Interviewer: The target is a GHKL domain-containing protein from Clostridium: MIETMSDDLRRFKHDYANVLHILESYIESNDIKGLKTFYKNELQPDSEKIINKNRSLYLLKNIKINSLKGLISSKIYSANSNNINTYIEVYDDIHELSINEIDICRIVGILLDNAIEAAVLCDKKVIRLAIIKKENYTSFIIRNICRKNTPPIHKMYEDGFSTKGYGRGIGLNTVRKIINEKYAKNVFLHTKVKDYIFKQELVIKDLN

The starting binder is a nanobody, numbered sequentially along its chain: EVQLVESGGGLVQAGGSLRLSCVASGINYDFIIAAWYRQPPGNERDWVATIRLSGTQYADSVKGRFTVSRDNAKNTLYLQMNSLEPEDTATYYCWDDVKKIWGQGTLVTVSS

In silico complex, binder last:
Amino acid sequence: MIETMSDDLRRFKHDYANVLHILESYIESNDIKGLKTFYKNELQPDSEKIINKNRSLYLLKNIKINSLKGLISSKIYSANSNNINTYIEVYDDIHELSINEIDICRIVGILLDNAIEAAVLCDKKVIRLAIIKKENYTSFIIRNICRKNTPPIHKMYEDGFSTKGYGRGIGLNTVRKIINEKYAKNVFLHTKVKDYIFKQELVIKDLN
Amino acid sequence: EVQLVESGGGLVQAGGSLRLSCVASGINYDFIIAAWYRQPPGNERDWVATIRLSGTQYADSVKGRFTVSRDNAKNTLYLQMNSLEPEDTATYYCWDDVKKIWGQGTLVTVSS
């Protein structure tokens, strides 16, 4: 068993290094067509299974704020690596938000972290992310399935509240502080639990 | 098979410091929700600290003296213990709350 695990690790390292060398070759020669072909032919069976389950990942391209797209993509990748099924609904292009770029990344990052923490504890591991552009505001909606014993929302925000595995979300206090100190006029966070669905809606109203 | 291996325990004088490590073996390991527990000699296992993606929590008896952190690039969970007291003497265990896995434990002895 130890010998078998050592052999498997050796093979994985060797295969990984070979893939990197092949990718480097295509990148150095600026051969995008060859890179696409290699991806489809050598990685496609596993990639198609993952893409068919999470086909909505392409919708992240509609986030035109590069730091935010990068953050969300990183969190979704982490979620997928932990067997969380993710569903993305971003149908409109998102170019500008009336909130500092660093602050939106911090807030959305915390909301996604909380969703990942909750989802990994559930039998059905699902996160849904929607970004909805309206005439005068943009909403970020993050939903996950929560367990029957999830504490009431008001207890999650109380100082000193603690349950093992479902302790107070310290990051939510940070989100609330950022909003209240810098964006009290135009950014709002709504939390709702209904039918074992935990929903965080971040509303960012446009400013002239 | 994933295993958690603690290290960094030992004998230290009161007022001293130790840094415990917990290394996870295995491929693609992330500490999402993890904790440190301790078992004083002849007593039950007590909660010490929890680290989540969203933050950290500490037992009242160690707050301000102990710091939990993690480095997922190294698959390692840390417990920095400062201002150690004889009452901190225990076997310290790391716990992965997602995978429900205990480490083997590392003994910390704090002498007067």

How does it sit?

Designer: Structures and outcomes here come from computed interfaces, with no affinity measured. In CDR2, L53 lies against target D113, I116 and E117, S54 hydrogen-bonds to target N114 and E117, and R52 forms a salt bridge with E117. CDR1's I32 and I33 cover target N82, E117 and L121, while CDR3's V98 meets target V120.

Interviewer: With that as the template, what does S54L+V98P do?

Designer: The model finds it much less likely to bind. Leucine lacks serine's hydrogen-bonding hydroxyl, and proline stiffens CDR3 beside target V120. No reliable placement emerges, so neither mutation can be singled out.

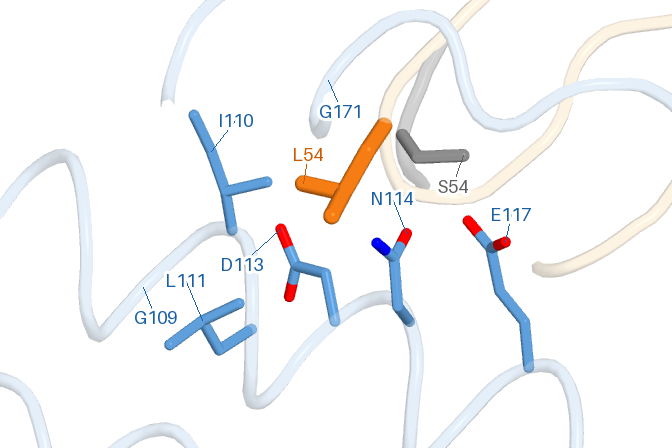
S54L overlaid on the template's pose near target N114 and E117, with the old side chain gray, the new orange and target residues blue. Here and below, any dashes link polar atoms that lie close in one sampled model; the text follows the consensus of the predictions, so the two can differ.

Interviewer: And N28T+S54L?

Designer: Binding is predicted to be less likely. CDR1's N28 has no lasting contact to lose, while S54 again gives up its hydroxyl. The pose is too uncertain to reveal the cause.

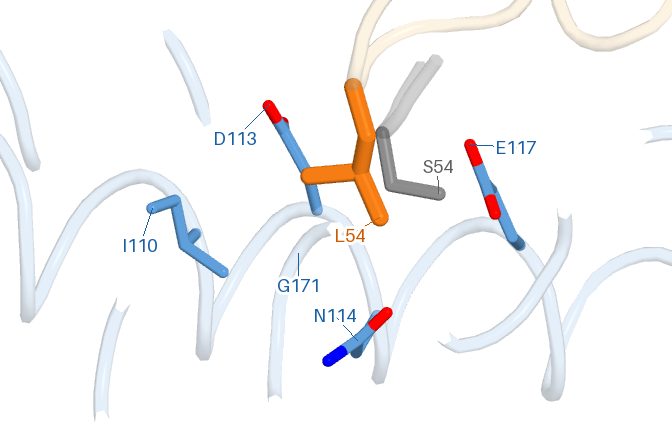
S54L beside target D113, N114 and E117.

Interviewer: What about T56W+V98L?

Designer: That variant is far less likely to bind, by the model, and has no dependable pose. T56 only grazes target I170, and V98 rests on target V120. Both replacements are larger, so crowding is possible.

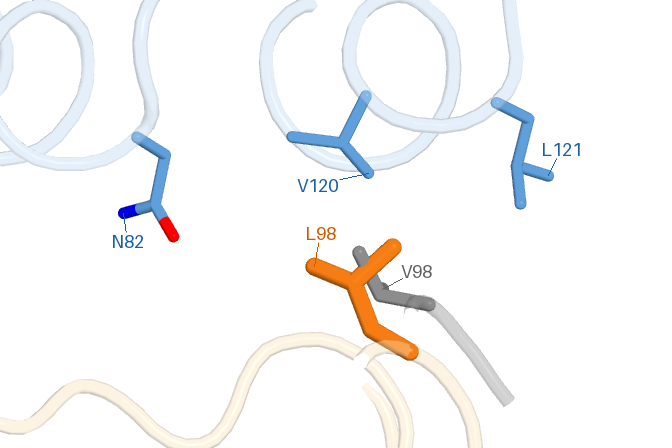
V98L near target V120 and L121.

Interviewer: How does Y29G+S54L+D97E fare?

Designer: It is more likely to bind, by the model, and becomes the template. The pose shifts, and L54 lies against target I110, D113, N114 and E117, keeping the backbone hydrogen bond to E117. Position 29 still has no stable contact, and 97 still brushes target L121. Leucine plausibly supplies useful nonpolar surface, but since it also appears in two poorer variants, its context seems to matter.

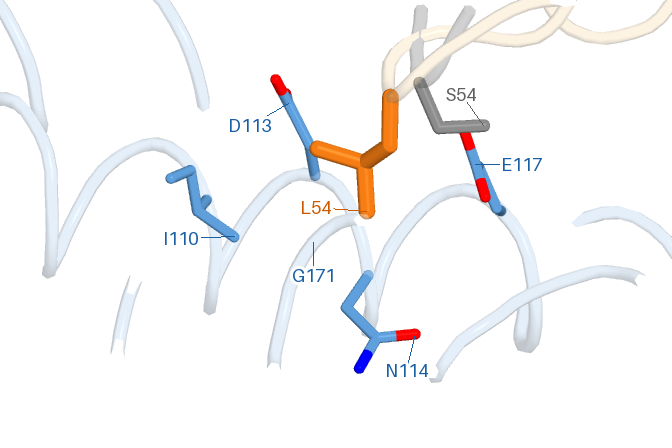
S54L among target I110, D113, N114 and E117.

Interviewer: What happens with I33L+T50Q?

Designer: The predicted chance of binding falls. L33 adds target V120 to isoleucine's contacts, while CDR2's position 50 stays uninvolved. In a shifted pose, D30 hydrogen-bonds to target S78 and N82, and I32 reaches target I116. These gains don't explain the decline.

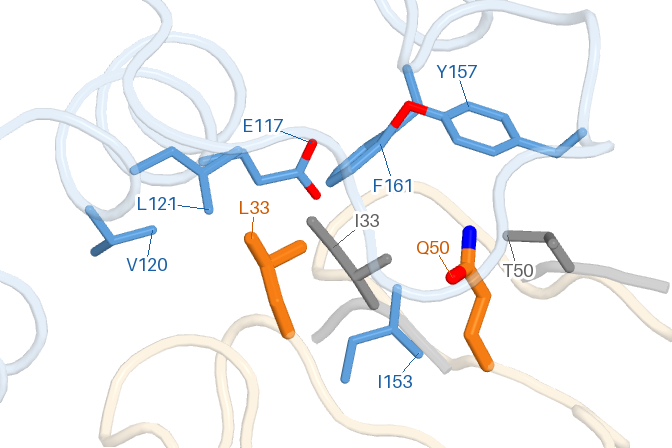
I33L+T50Q with target E117, V120, L121 and F161.

Interviewer: And I27R+N28T, in CDR1?

Designer: The model rates it more likely to bind, making it the template. Neither new residue holds the target, and N28's faint contact with target S81 disappears. The benefit may be indirect: the binder resettles, D30 hydrogen-bonds to target S78, and I32 meets target I116 and E117.

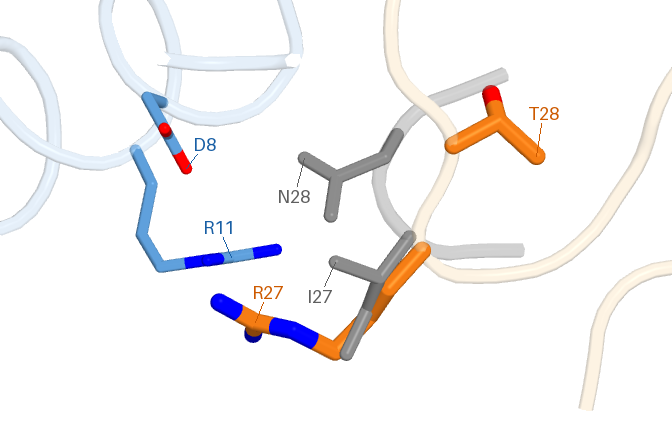
I27R+N28T near target D8 and R11, with the earlier binder overlaid on the variant's pose.

Interviewer: What comes of R27Y+D30T+L53V?

Designer: Binding becomes much less likely, and the model cannot place the binder reliably. R27 has no firm contact, but D30 bonds to target S78 and N82, and L53 spans target D113, I116 and E117. Threonine drops the carboxylate and valine shortens the reach; either could matter.

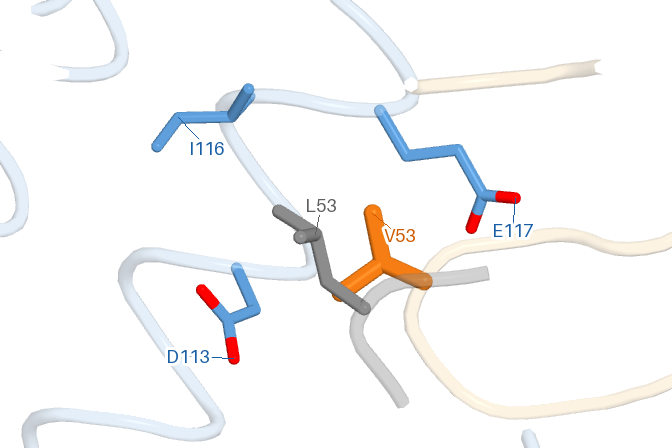
L53V beside target D113, I116 and E117.

Interviewer: How about G26N+D30W?

Designer: By the model, it is far less likely to bind. Position 26 stays off the interface. The pose moves, and W30 leans on target S78 without aspartate's hydrogen bonds to S78 and N82, suggesting that this polar patch prefers a small hydrogen-bonding partner.

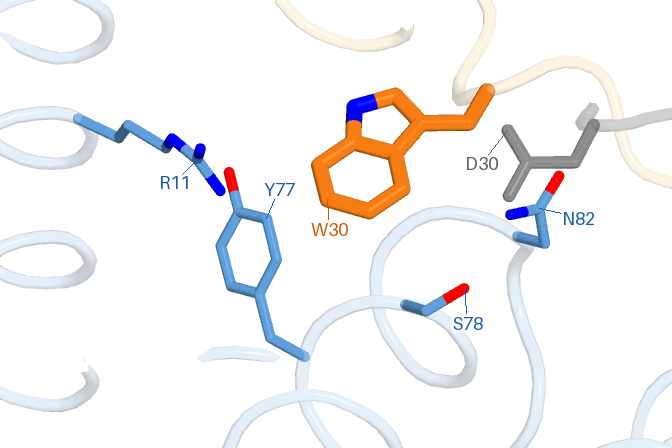
D30W near target S78 and N82.

Interviewer: And R52P+Y58F+W95H?

Designer: Predicted binding is much less likely, with no trustworthy pose. In the template, R52 lies against target E117 and hydrogen-bonds to target Y166's backbone, a bond proline cannot donate. Y58 and W95 have no regular target contacts, but changing them might disturb the nanobody itself.

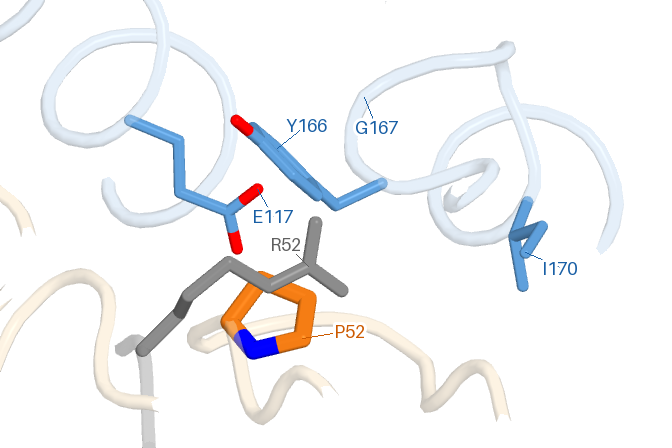
R52P near target E117 and Y166.

Interviewer: What does L53P+L54V do to CDR2?

Designer: It makes binding far less likely in the model, and leaves the pose unresolved. Both leucines pack against the target and bond to its E117 through their backbones. Proline has no backbone NH and valine is shorter, so both interactions could suffer.

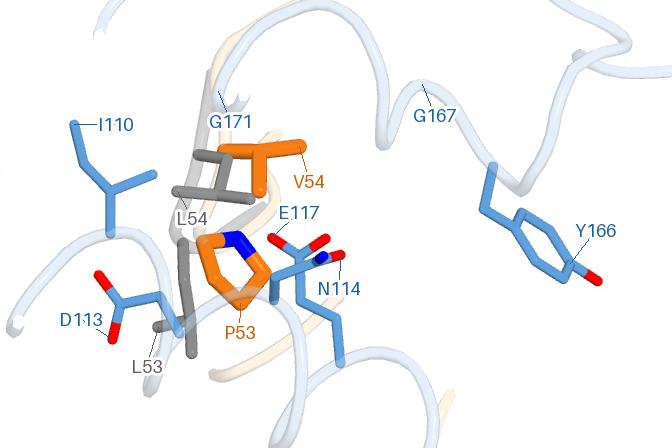
L53P+L54V overlaid on the template's pose near target I110, D113 and E117.

Interviewer: What about A35K+V98P?

Designer: This variant is predicted to be more likely to bind and takes over as the template. Position 35 stays out of contact, P98 keeps valine's contact with target V120, and K99 gains a hydrogen bond to target N82. Proline may set CDR3's shape, but it appears in a poorer variant too, and A35K may contribute.

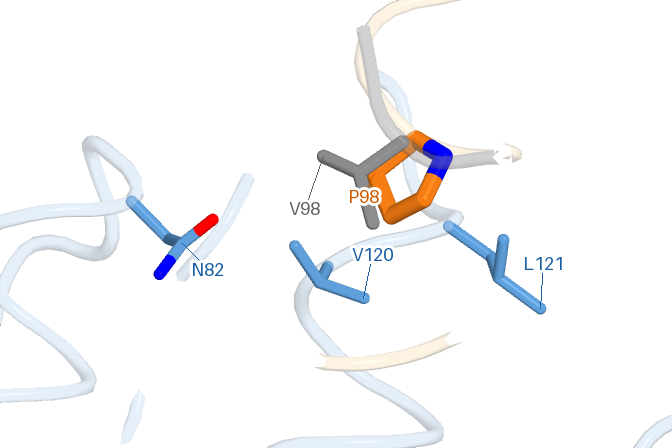
V98P near target N82, V120 and L121.

Interviewer: And L53N+E97F?

Designer: The model considers it much less likely to bind and settles on no clear pose. Polar asparagine replaces the leucine against target I116, and a bulky ring replaces a glutamate that only skims target L121. Their effects can't be separated.

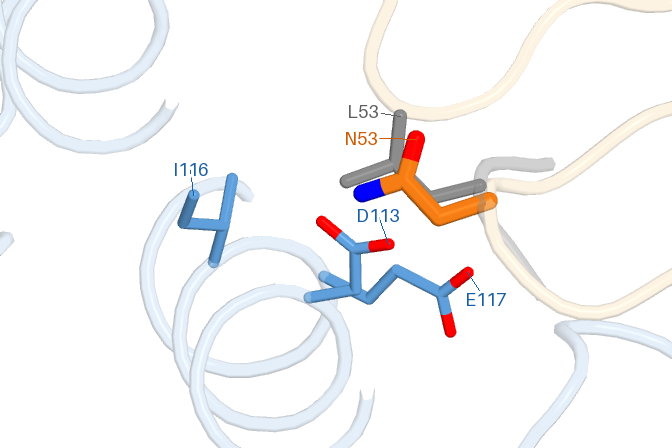
L53N overlaid on the template's pose beside target D113, I116 and E117.

Interviewer: How does K35S+L54V turn out?

Designer: Far less likely to bind, by the model. V54 keeps target D113 and the backbone bond to E117, and touches target G171, but no longer packs against I110, N114 or E117. Valine seems too short. However, K99 also loses target N82, and the change at 35 could act indirectly.

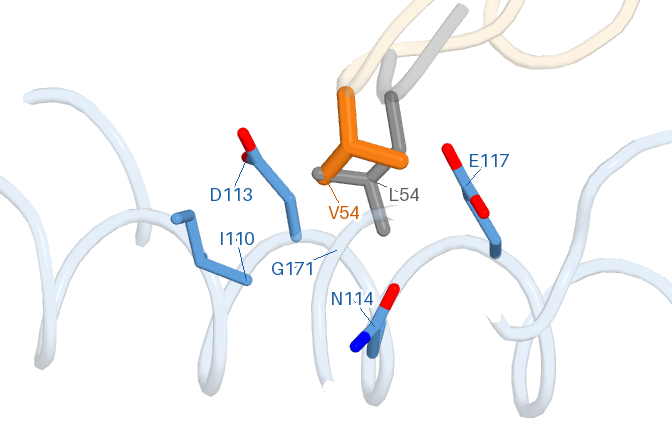
L54V among target I110, D113, N114, E117 and G171.

Interviewer: And G29R+L53Y?

Designer: The predicted likelihood of binding drops sharply. R29 rests on target S81, which glycine only brushed, along with N82. Y53 keeps leucine's contacts and adds a hydrogen bond to target S78. The contacts don't account for the drop, though extra bulk might strain the loops.

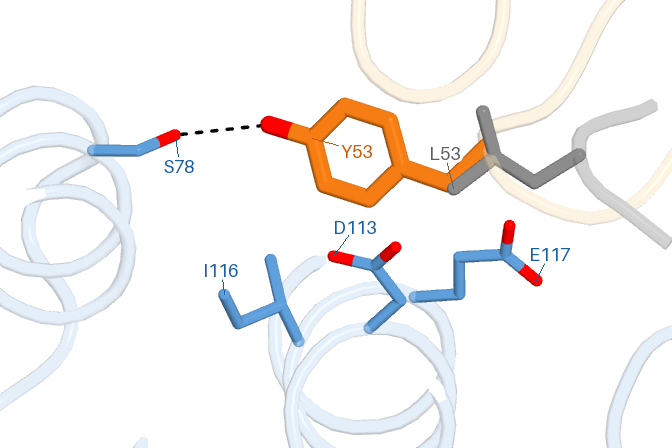
L53Y near target S78, D113, I116 and E117.

Interviewer: What of L53N+E97Y?

Designer: It comes out much less likely to bind in the model. N53 hydrogen-bonds to target D113 but stops packing against I116 and E117. The pose shifts: Y97 covers target V120 and L121, I33 reaches V120, and R27 bonds to target N82, while the D30 bond to S78 and the K99 bond to N82 vanish. The additions apparently don't repay the losses.

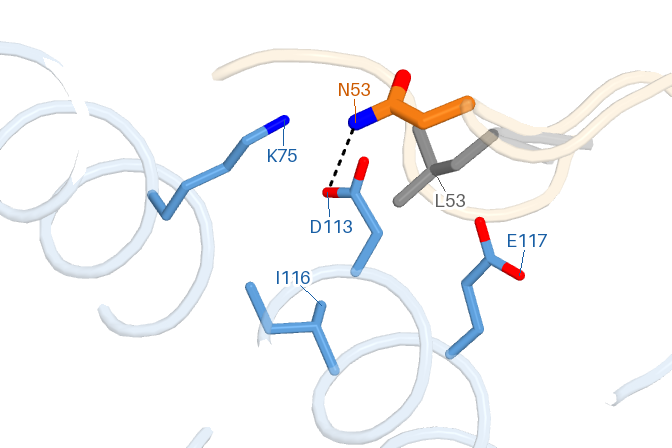
L53N with target K75, D113, I116 and E117.

Interviewer: And R52I+L53N?

Designer: Binding is far less likely, the model predicts. I52 still touches target E117, but without a positive charge to complement it. N53 again trades packing for a bond to target D113, which suggests this spot favors nonpolar contact. The altered pose also brings binder E97 near target D159, where like charges may repel.

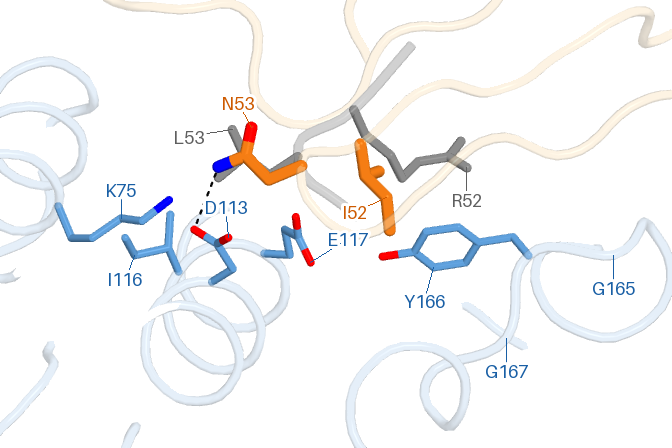
R52I+L53N near target D113, I116, E117 and Y166.

Interviewer: What does G29L+Q57L give?

Designer: A variant much less likely to bind, by the model. CDR2's L57 rests on target G165 and Y166, where glutamine only grazed S162 and Y166, and E97 presses closer to target L121. But L29 loses glycine's light contacts, and both D30 and K99 lose their bonds to target N82. Glycine may allow a loop shape that supports those bonds.

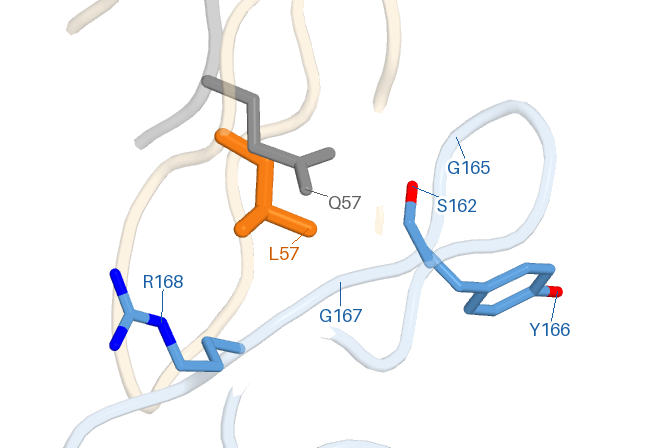
Q57L beside target S162, G165 and Y166.

Interviewer: Which design is best overall?

Designer: The template carrying I27R+N28T+Y29G+A35K+S54L+D97E+V98P. By the model, it is far more likely to bind than the start, with a confidently predicted interface.

Its sequence is: EVQLVESGGGLVQAGGSLRLSCVASGRTGDFIIAKWYRQPPGNERDWVATIRLLGTQYADSVKGRFTVSRDNAKNTLYLQMNSLEPEDTATYYCWDEPKKIWGQGTLVTVSS

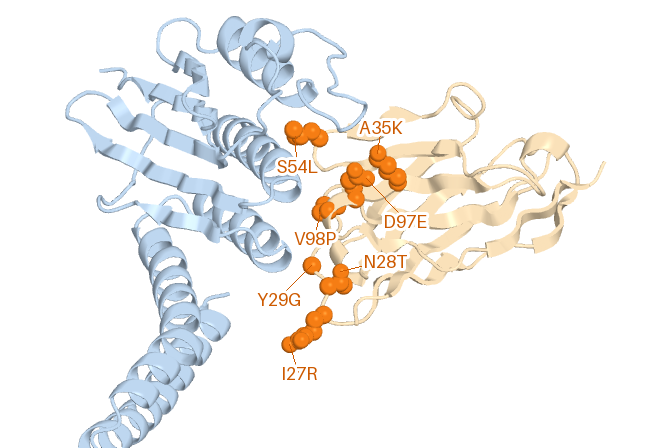
The final complex, with the target pale blue, the binder pale orange and side chains that differ from the start as orange spheres.

Interviewer: So what does this target want from a binder?

Designer: The predictions favor leucines at binder positions 53 and 54, covering the target's helical surface at I110, D113, N114, I116 and E117, with both backbones hydrogen-bonded to E117. R52 sits against that glutamate, while nonpolar I32, I33 and P98 extend the cover to target V120 and L121. The polar edge at target S78 and N82 suits hydrogen-bonding partners, D30 and K99, with a small glycine at 29.

They disfavor shorter, polar or aromatic replacements at 53, valine at 54, proline at 52 or 53, and bulk at 29 or 30. Every variant combines mutations, so these preferences are inferences. Above all, the predictions argue against gaining peripheral contacts at the expense of the leucine packing or the hydrogen bonds to target S78 and N82.